The target is the PIR Superfamily Protein from Plasmodium ovale wallikeri, and the binder is a 64-residue minibinder.

Target sequence: MPGESSQALEGSPQFNQCDKIIVSKTDEVKEVCKKYLKYLDNSYTIWNEVKNGYDICILMNYWIYATLTGIYGSEKTSDNIDIAFSNFQLVWDNLVIDSIKRQFYERCKPNYEMFRHKD

Starting binder sequence: MKTLEELAEEIKKLLKKAMGSSGNESEEVVEKLAKLVQELIEQVDNPKEFFKLLAKITNDVYED

The predicted pose of the binder on its target:
Amino acid sequence: MPGESSQALEGSPQFNQCDKIIVSKTDEVKEVCKKYLKYLDNSYTIWNEVKNGYDICILMNYWIYATLTGIYGSEKTSDNIDIAFSNFQLVWDNLVIDSIKRQFYERCKPNYEMFRHKD
Amino acid sequence: MKTLEELAEEIKKLLKKAMGSSGNESEEVVEKLAKLVQELIEQVDNPKEFFKLLAKITNDVYED
């Protein structure tokens, strides 16, 4: 696993919030949650180089959707994807992070609305 | 297997198309973008470098 050299972010309390997720294929879905939080936390310091930060957040939401589609495979339903996104939103709601990071995390909060009615 | 440069260019092209779309085309474009981003994440194993590349791609879309 390439992350074994571990950025300073593994073991952070915010990643533990992903462990509270209980859904179909929950182990795989928890890892999507943790990976996304890892990416956001590692990218916070370069945010000033971004001219339009919402496009990046949109791309990350596309990535979440594609990854969930792969996890569920033939078991994919709009309900499974919606539930997974809802669980990610609960994780975001319970994050304990400083106010500067919170603005960034809230902008990139997982949002299923852009995919609604796509099934 | 696409190179990082090929992936970046495809993502940029699709982002420009999505920004000009009215909706009916967005589902196909969204799915293609999602797969390209997934491939990019798999190739760029460093989160900070991945985010820098995404930032460059999105900034380039607005330079046109």

The structures and binding outcomes described here were all computed, from predicted complexes and their interface scores; none has been measured.

## V30E and F51W

This mutant changed the starting binder at two places: V30E in the second helix and F51W in the third. The pair was predicted to be tolerated, with no real change in binding, and the starting design was kept. Val30 had packed on the target's Tyr62 and Phe115; Glu30 kept Tyr62 and gained a salt bridge with Lys118. Phe51 had sat against Ser43, Trp47 and Ile56, and Trp51 reached further, to Tyr39, Leu40, Ile46 and Met60 as well. Trp is also large and aromatic, which probably explains why the pocket could accept it.

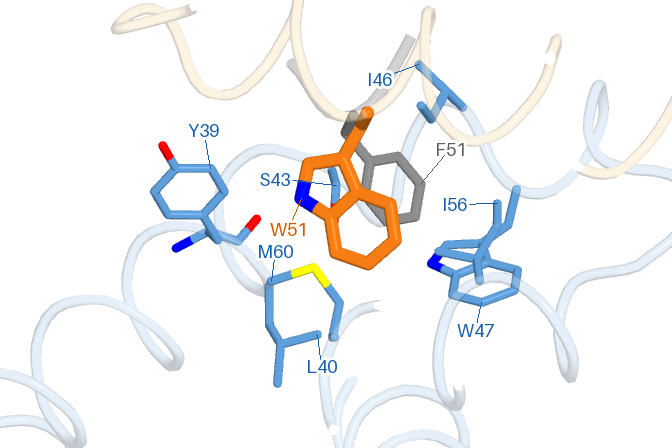
F51W in close-up, with the old side chain in gray, the new one in orange and the target's Tyr39, Leu40, Ser43, Ile46, Trp47, Ile56 and Met60 in blue. Each close-up shows one of several predicted models, with close polar atoms joined by dashes; the text goes by what most predictions agree on, which may be fewer bonds.

## F51Y and A55I

Both replacements lay in the third helix: F51Y and, one turn along, A55I. The mutant was less likely to bind, by the model, and was dropped. Phe51 had packed on the target's Ser43, Trp47 and Ile56, while Ala55 only grazed Val50 and Ile56. The prediction never settled on a reliable arrangement, so there are no new contacts to read. Tyr adds a polar hydroxyl and Ile adds bulk; either might have been unwelcome, and the two were not separated.

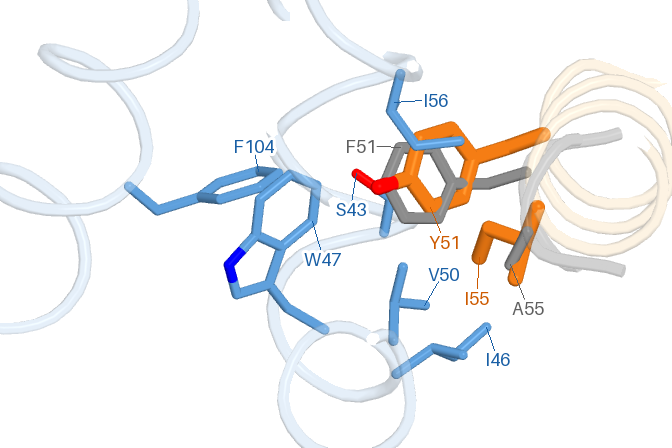
F51Y and A55I in close-up, with the target's Ser43, Ile46, Trp47, Val50, Ile56 and Phe104.

## L54M and Y62N

Here L54M and Y62N were made together, again in the third helix. The calculation disfavored the mutant, and the starting design stayed in place. Leu54 had packed on the target's Ile56. Tyr62 had lain against Asn52 and Asp55, with a hydrogen bond to Asp55. No dependable pose came back, so the new contacts are unknown. Asn is smaller than Tyr and has no ring, which may have cost surface contact, but the share owed to each replacement is unclear.

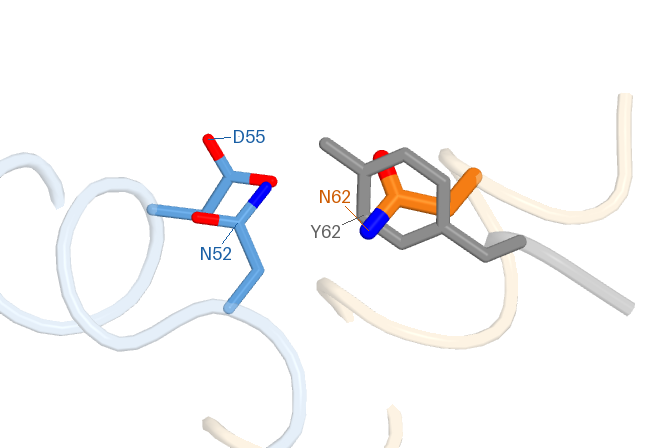
Y62N in close-up, with the target's Asn52 and Asp55.

## N59M

The single replacement N59M, late in the third helix, was predicted to destabilize the complex, and it was not kept. Asn59 had packed on the target's Lys51, and its side chain had made a hydrogen bond to that residue's backbone. The model gave no trustworthy position for Met59. Met's side chain is nonpolar and could not replace that hydrogen bond, which is a likely reason for the loss.

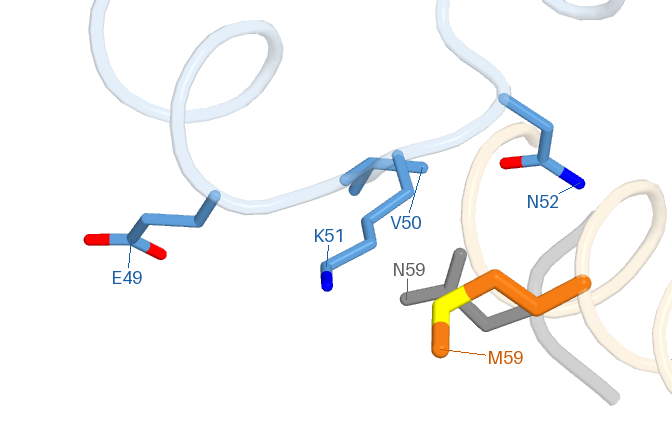
N59M in close-up, with the target's Glu49, Val50, Lys51 and Asn52.

## K35M

K35M, in the second helix, left predicted binding essentially unchanged, so the best design so far remained the starting one. Lys35 had only brushed the target's Ala66, and Met35 made no lasting contact at all. Elsewhere, the binder's Leu33 picked up packing on Leu59. A side chain that does so little at the interface probably has little to lose.

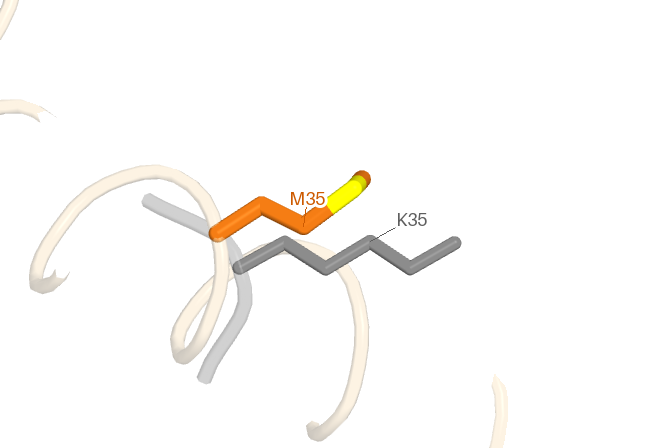
K35M in close-up, where no target residue is close enough to be drawn.

## E25P and A34G

This mutant joined E25P, in the loop before the second helix, to A34G, within that helix. Together they were predicted to boost binding by a large margin, and both were carried forward. Glu25 had no steady contact, whereas Pro25 packed on the target's Tyr62. Ala34 had packed on Tyr62 and Ala66; Gly34 touched them, and Trp63, only lightly. The neighboring Asn24 now packed on Met114, and its side chain made hydrogen bonds to the backbone of Met114 and Arg116. Gly's small size may have let the helix and loop settle closer, but the credit belongs to the pair.

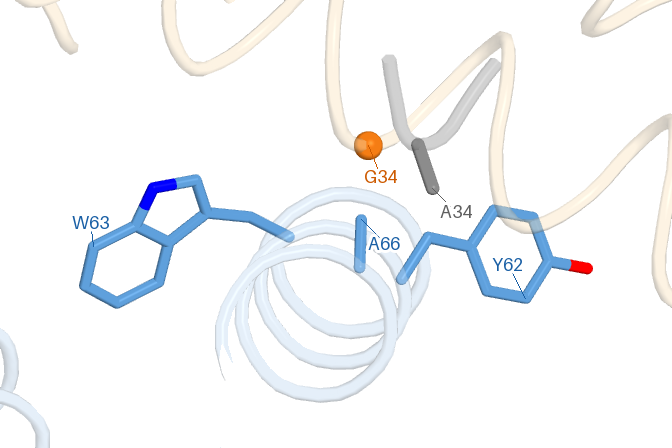
A34G in close-up, with the target's Tyr62, Trp63 and Ala66.

## N24K and P25M

Both replacements fell in the loop: N24K and P25M. The mutant was predicted to be damaging, and the best design so far, carrying Pro25 and Gly34, was retained. Asn24's side chain had bonded to the target's backbone at Glu113, Met114 and Arg116; Lys24 held no steady contact. Met25 still packed on Tyr62, as Pro25 had, but the binder's Thr58 lost its packing on Ile56. Lys brings a positive charge to a stretch of the target that already holds Arg116 and Lys118, which may not have helped.

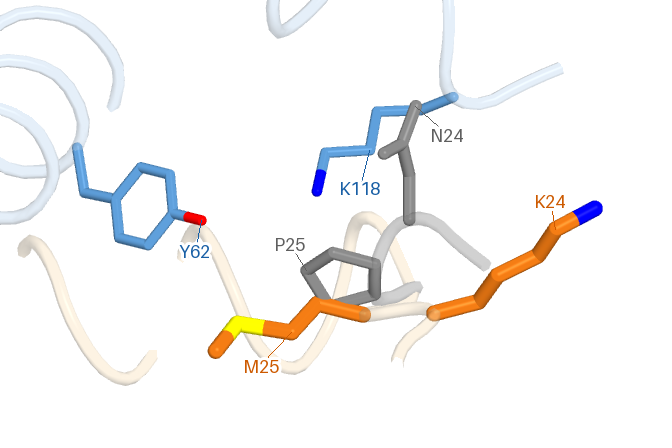
N24K and P25M in close-up, with the old binder laid onto the new pose and the target's Tyr62 and Lys118.

## K48I

K48I, near the start of the third helix, was predicted to be neutral, and the best design so far did not change. Lys48 had lightly touched the target's Asn42, Ser43, Thr45 and Ile46, while Ile48 packed firmly on Ile46. The binder's Phe51 also gained Trp47, but Ile11 lost Leu59 and Asn24 lost Met114. The nonpolar match with Ile46 was probably offset by those losses.

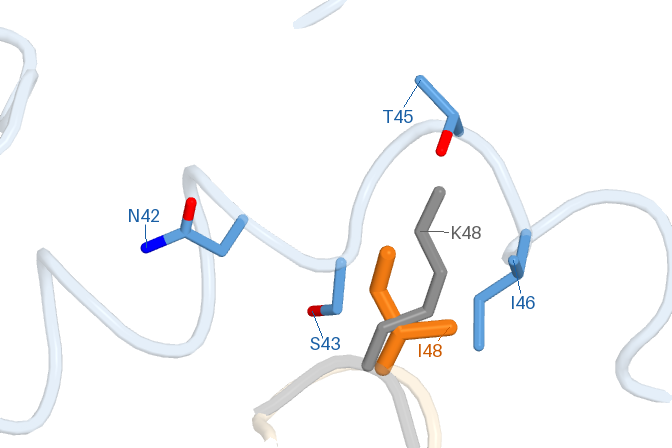
K48I in close-up, with the target's Asn42, Ser43, Thr45 and Ile46.

## V44L and A55L

V44L, at the end of the second helix, was paired with A55L in the third. By the model, this mutant was neither more nor less likely to bind, and it was set aside. Val44's light touch on the target's Tyr39 disappeared. Leu55 packed on Val50 and Ile56, which Ala55 had barely reached. Against that, Ile11 lost Leu59, Pro47 lost its backbone hydrogen bond to Ser43, and Tyr62 lost its bond to Asp55. The larger nonpolar side chain gained local contact, seemingly at the expense of contacts elsewhere.

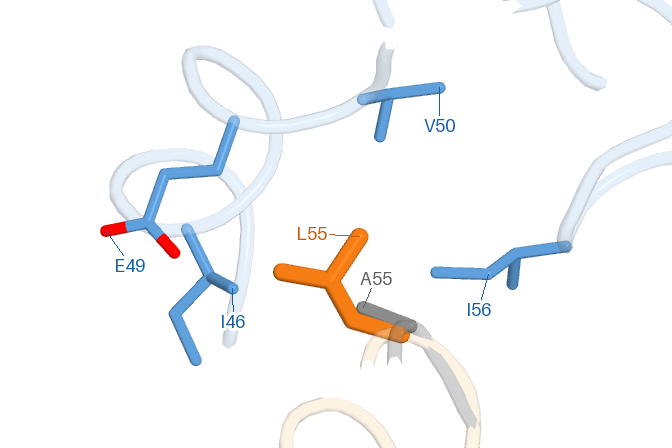
A55L in close-up, with the target's Ile46, Glu49, Val50 and Ile56.

## P25M

P25M was now made alone. The calculation disfavored it, and Pro25 stayed. Met25 packed on the target's Tyr62 just as Pro25 had, and the binder's Gln38 gained Trp63. Asn24, however, lost its packing on Met114 and its hydrogen bonds to the backbone of Met114 and Arg116. Flexible Met may hold the loop less well than rigid Pro, though the contacts do not settle the matter.

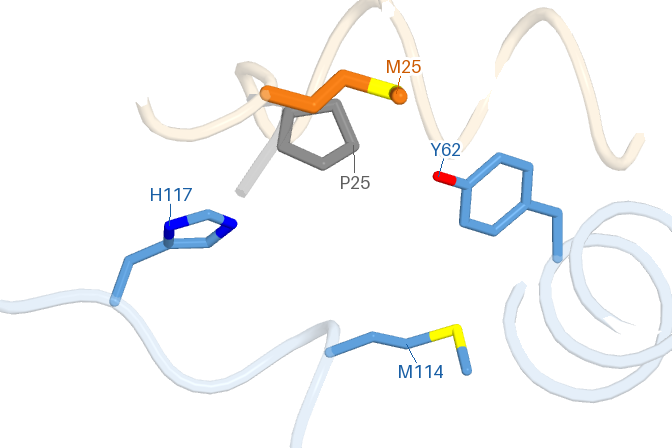
P25M in close-up, with the target's Tyr62, Met114 and His117.

## K48G and F51E

In the third helix, K48G was combined with F51E. The pair was predicted to be severely damaging and was rejected. Phe51 had packed on the target's Tyr39, Leu40, Ser43, Ile56 and Met60, while Lys48 made only light contacts. No reliable pose emerged for the mutant. A negative charge among mostly nonpolar and aromatic neighbors is a plausible cause, although Gly48 may have contributed.

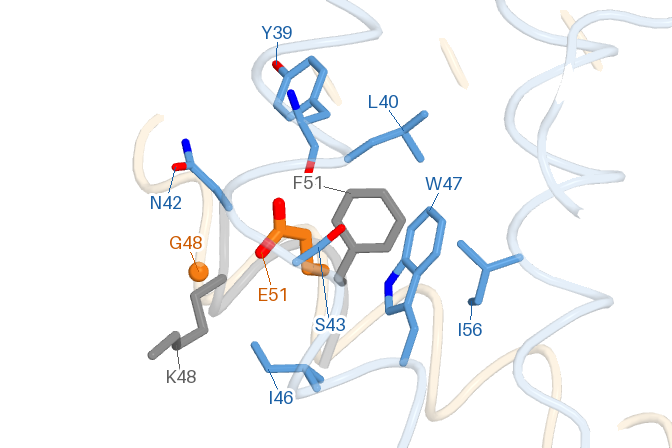
F51E and K48G in close-up, with the target's Tyr39, Leu40, Asn42, Ser43, Ile46, Trp47 and Ile56.

## L54W

L54W, in the third helix, was predicted to diminish binding strongly, and Leu54 was kept. Leu54 had packed on the target's Ile56; Trp54 covered both Ile56 and Leu59. Yet Asn24 lost its hydrogen bond to the backbone of Met114, and the binder's Glu27 lost both Tyr65 and its salt bridge with Lys76. Trp is much larger than Leu, and its bulk may have shifted the binder.

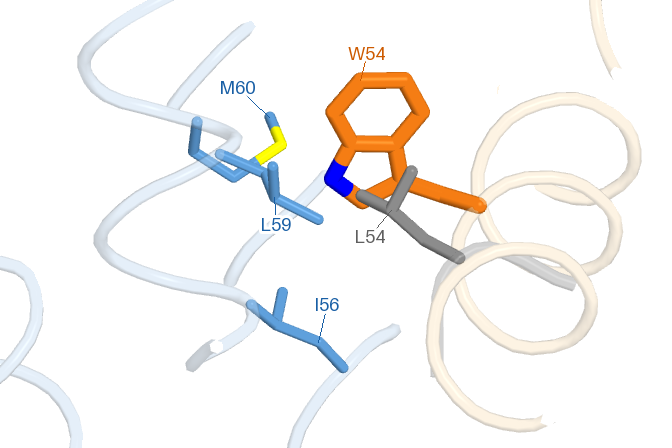
L54W in close-up, with the target's Ile56, Leu59 and Met60.

## G34E and A55V

This mutant carried G34E in the second helix and A55V in the third. It was far less likely to bind, by the model, and Gly34 and Ala55 both remained. Glu34 packed on the target's Tyr62, Tyr65 and Ala66 and formed a salt bridge with Lys118; Val55 packed on Glu49, Val50 and Ile56. Asn24 lost its contacts with Met114 and Arg116. The added contacts do not explain so poor a result, but a bulky side chain at 34 may have forced the helix outward.

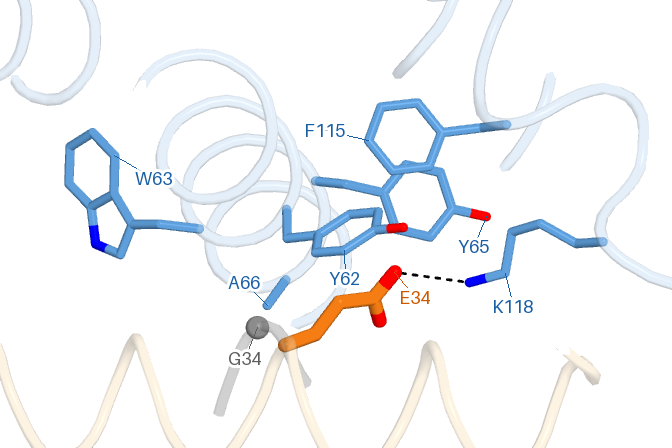
G34E in close-up, with the target's Tyr62, Trp63, Tyr65, Ala66, Phe115 and Lys118.

## E31V and K52R

E31V, in the second helix, was made together with K52R, in the third. The mutant was predicted to be advantageous, and both replacements joined the best design so far. Glu31 had packed on the target's Tyr65 and paired with Lys76; Val31 kept only the packing. Arg52 stayed on Ile46, as Lys52 had, and added a salt bridge with Glu49. That pairing of opposite charges may have helped, but the two replacements were never tested apart.

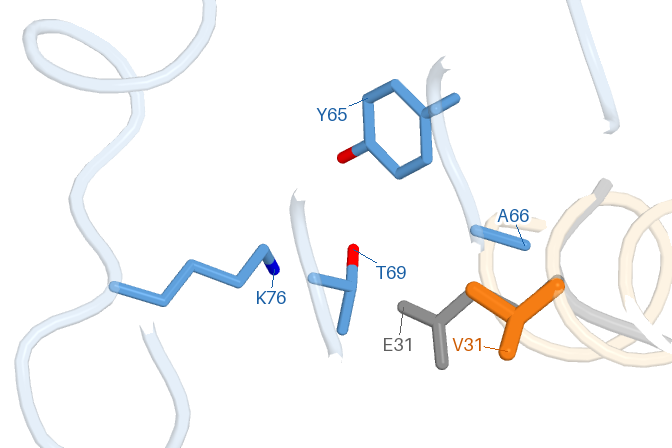
E31V in close-up, with the target's Tyr65, Ala66, Thr69 and Lys76.

## L54S

L54S, in the third helix, was predicted to stabilize the complex further, and Ser54 was carried forward. Leu54 had packed on the target's Leu59, while Ser54 only skimmed Ile56 and Leu59. In the first helix, Ile11 now packed on Leu59, and Leu15 moved from Leu59 to Ile58 and Tyr62. The smaller side chain probably made room for these.

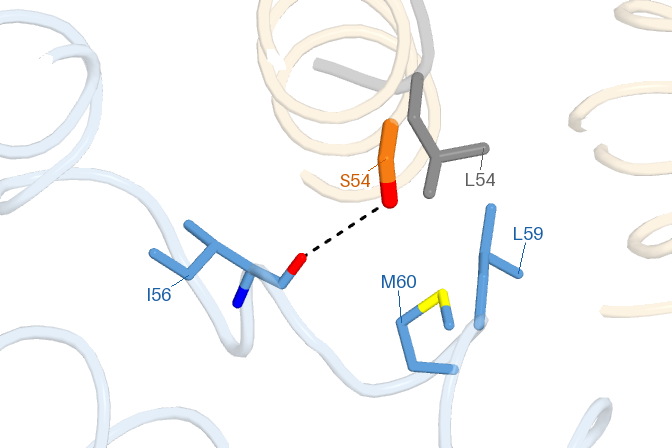
L54S in close-up, with the target's Ile56, Leu59 and Met60.

## Y62K

Y62K, near the end of the third helix, was predicted to make no real difference, so Tyr62 stayed. It had packed on the target's Tyr54 and Asp55; Lys62 kept Tyr54. The binder's Met19 gained Tyr54, while Thr58 and Asn59 lost it and Phe51 lost Cys57. Lys is long enough to go on covering Tyr54, which may be why the change cost little.

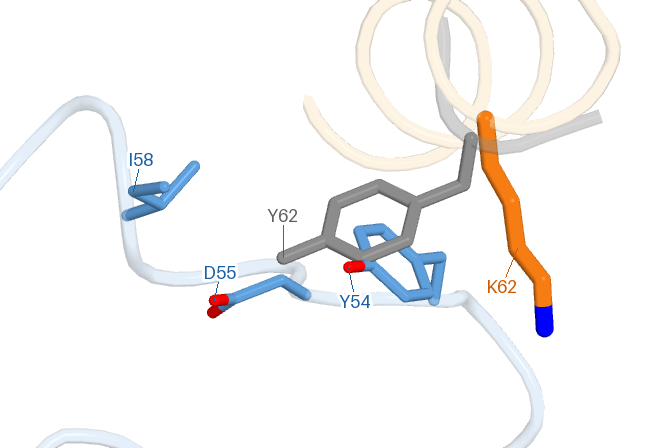
Y62K in close-up, with the target's Tyr54, Asp55 and Ile58.

## R52E and S54M

The third helix took both replacements here, R52E and S54M. The mutant was predicted to be badly damaging, and it was discarded. Glu52 still packed on the target's Ile46 but lost the salt bridge with Glu49. Met54 packed on Ile56 and Leu59, and Leu15 went back from Ile58 and Tyr62 to Leu59. Placing a negative charge near Glu49 was probably unfavorable, and Met54 may have crowded the first helix again; their shares cannot be separated.

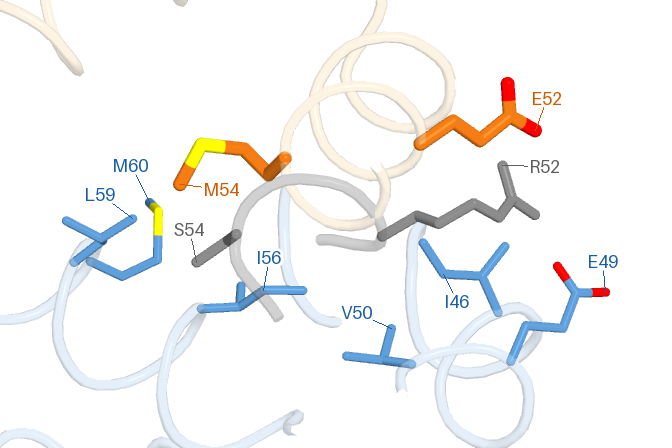
S54M and R52E in close-up, with the target's Ile46, Glu49, Val50, Ile56, Leu59 and Met60.

## The best design

The overall best was the L54S mutant, which also carried E25P, A34G, E31V and K52R. It was predicted to bind far better than the starting design.

Final binder sequence: MKTLEELAEEIKKLLKKAMGSSGNPSEEVVVKLGKLVQELIEQVDNPKEFFRLSAKITNDVYED

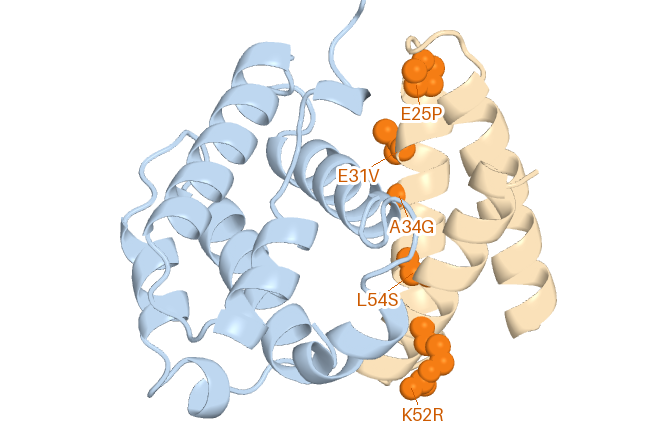
The whole final complex, with the target in pale blue, the binder in pale orange and the side chains that differ from the start as orange spheres.

## What this target wants from a binder

The predictions favor a mostly nonpolar surface against the target's Tyr39, Leu59, Met60, Tyr62 and Trp63. In the final model, Ile11, Leu15, Val37, Ile41 and Phe50 of the binder supply much of it, though none of these was varied.

Position 51 appears to need a large aromatic side chain: Phe served well and Trp was tolerated, while Tyr and Glu did poorly, each alongside another change. Position 54 favors a small residue. Ser beat Leu, Trp was clearly harmful, and Met fared badly in two pairs. Extra contact there was no advantage.

Pro25 is preferred to Met. Gly34 arrived with Pro25 in a much improved design, and Glu34 came with a steep loss, so a small residue looks safest, with some doubt. Asn59 is worth keeping over Met for its polar side chain. Arg52 suits the nearby Glu49, and a negative charge there is best avoided, though both results came from pairs. Val31 is acceptable, but its own benefit is unproven.

Positions 35, 48 and 62 are more forgiving: Met, Ile and Lys, respectively, changed little, although Gly48 and Asn62 each appeared in a pair that did worse. At 55, Leu was tolerated, but no larger side chain improved on Ala. Overall, the predictions favor fit over added bulk.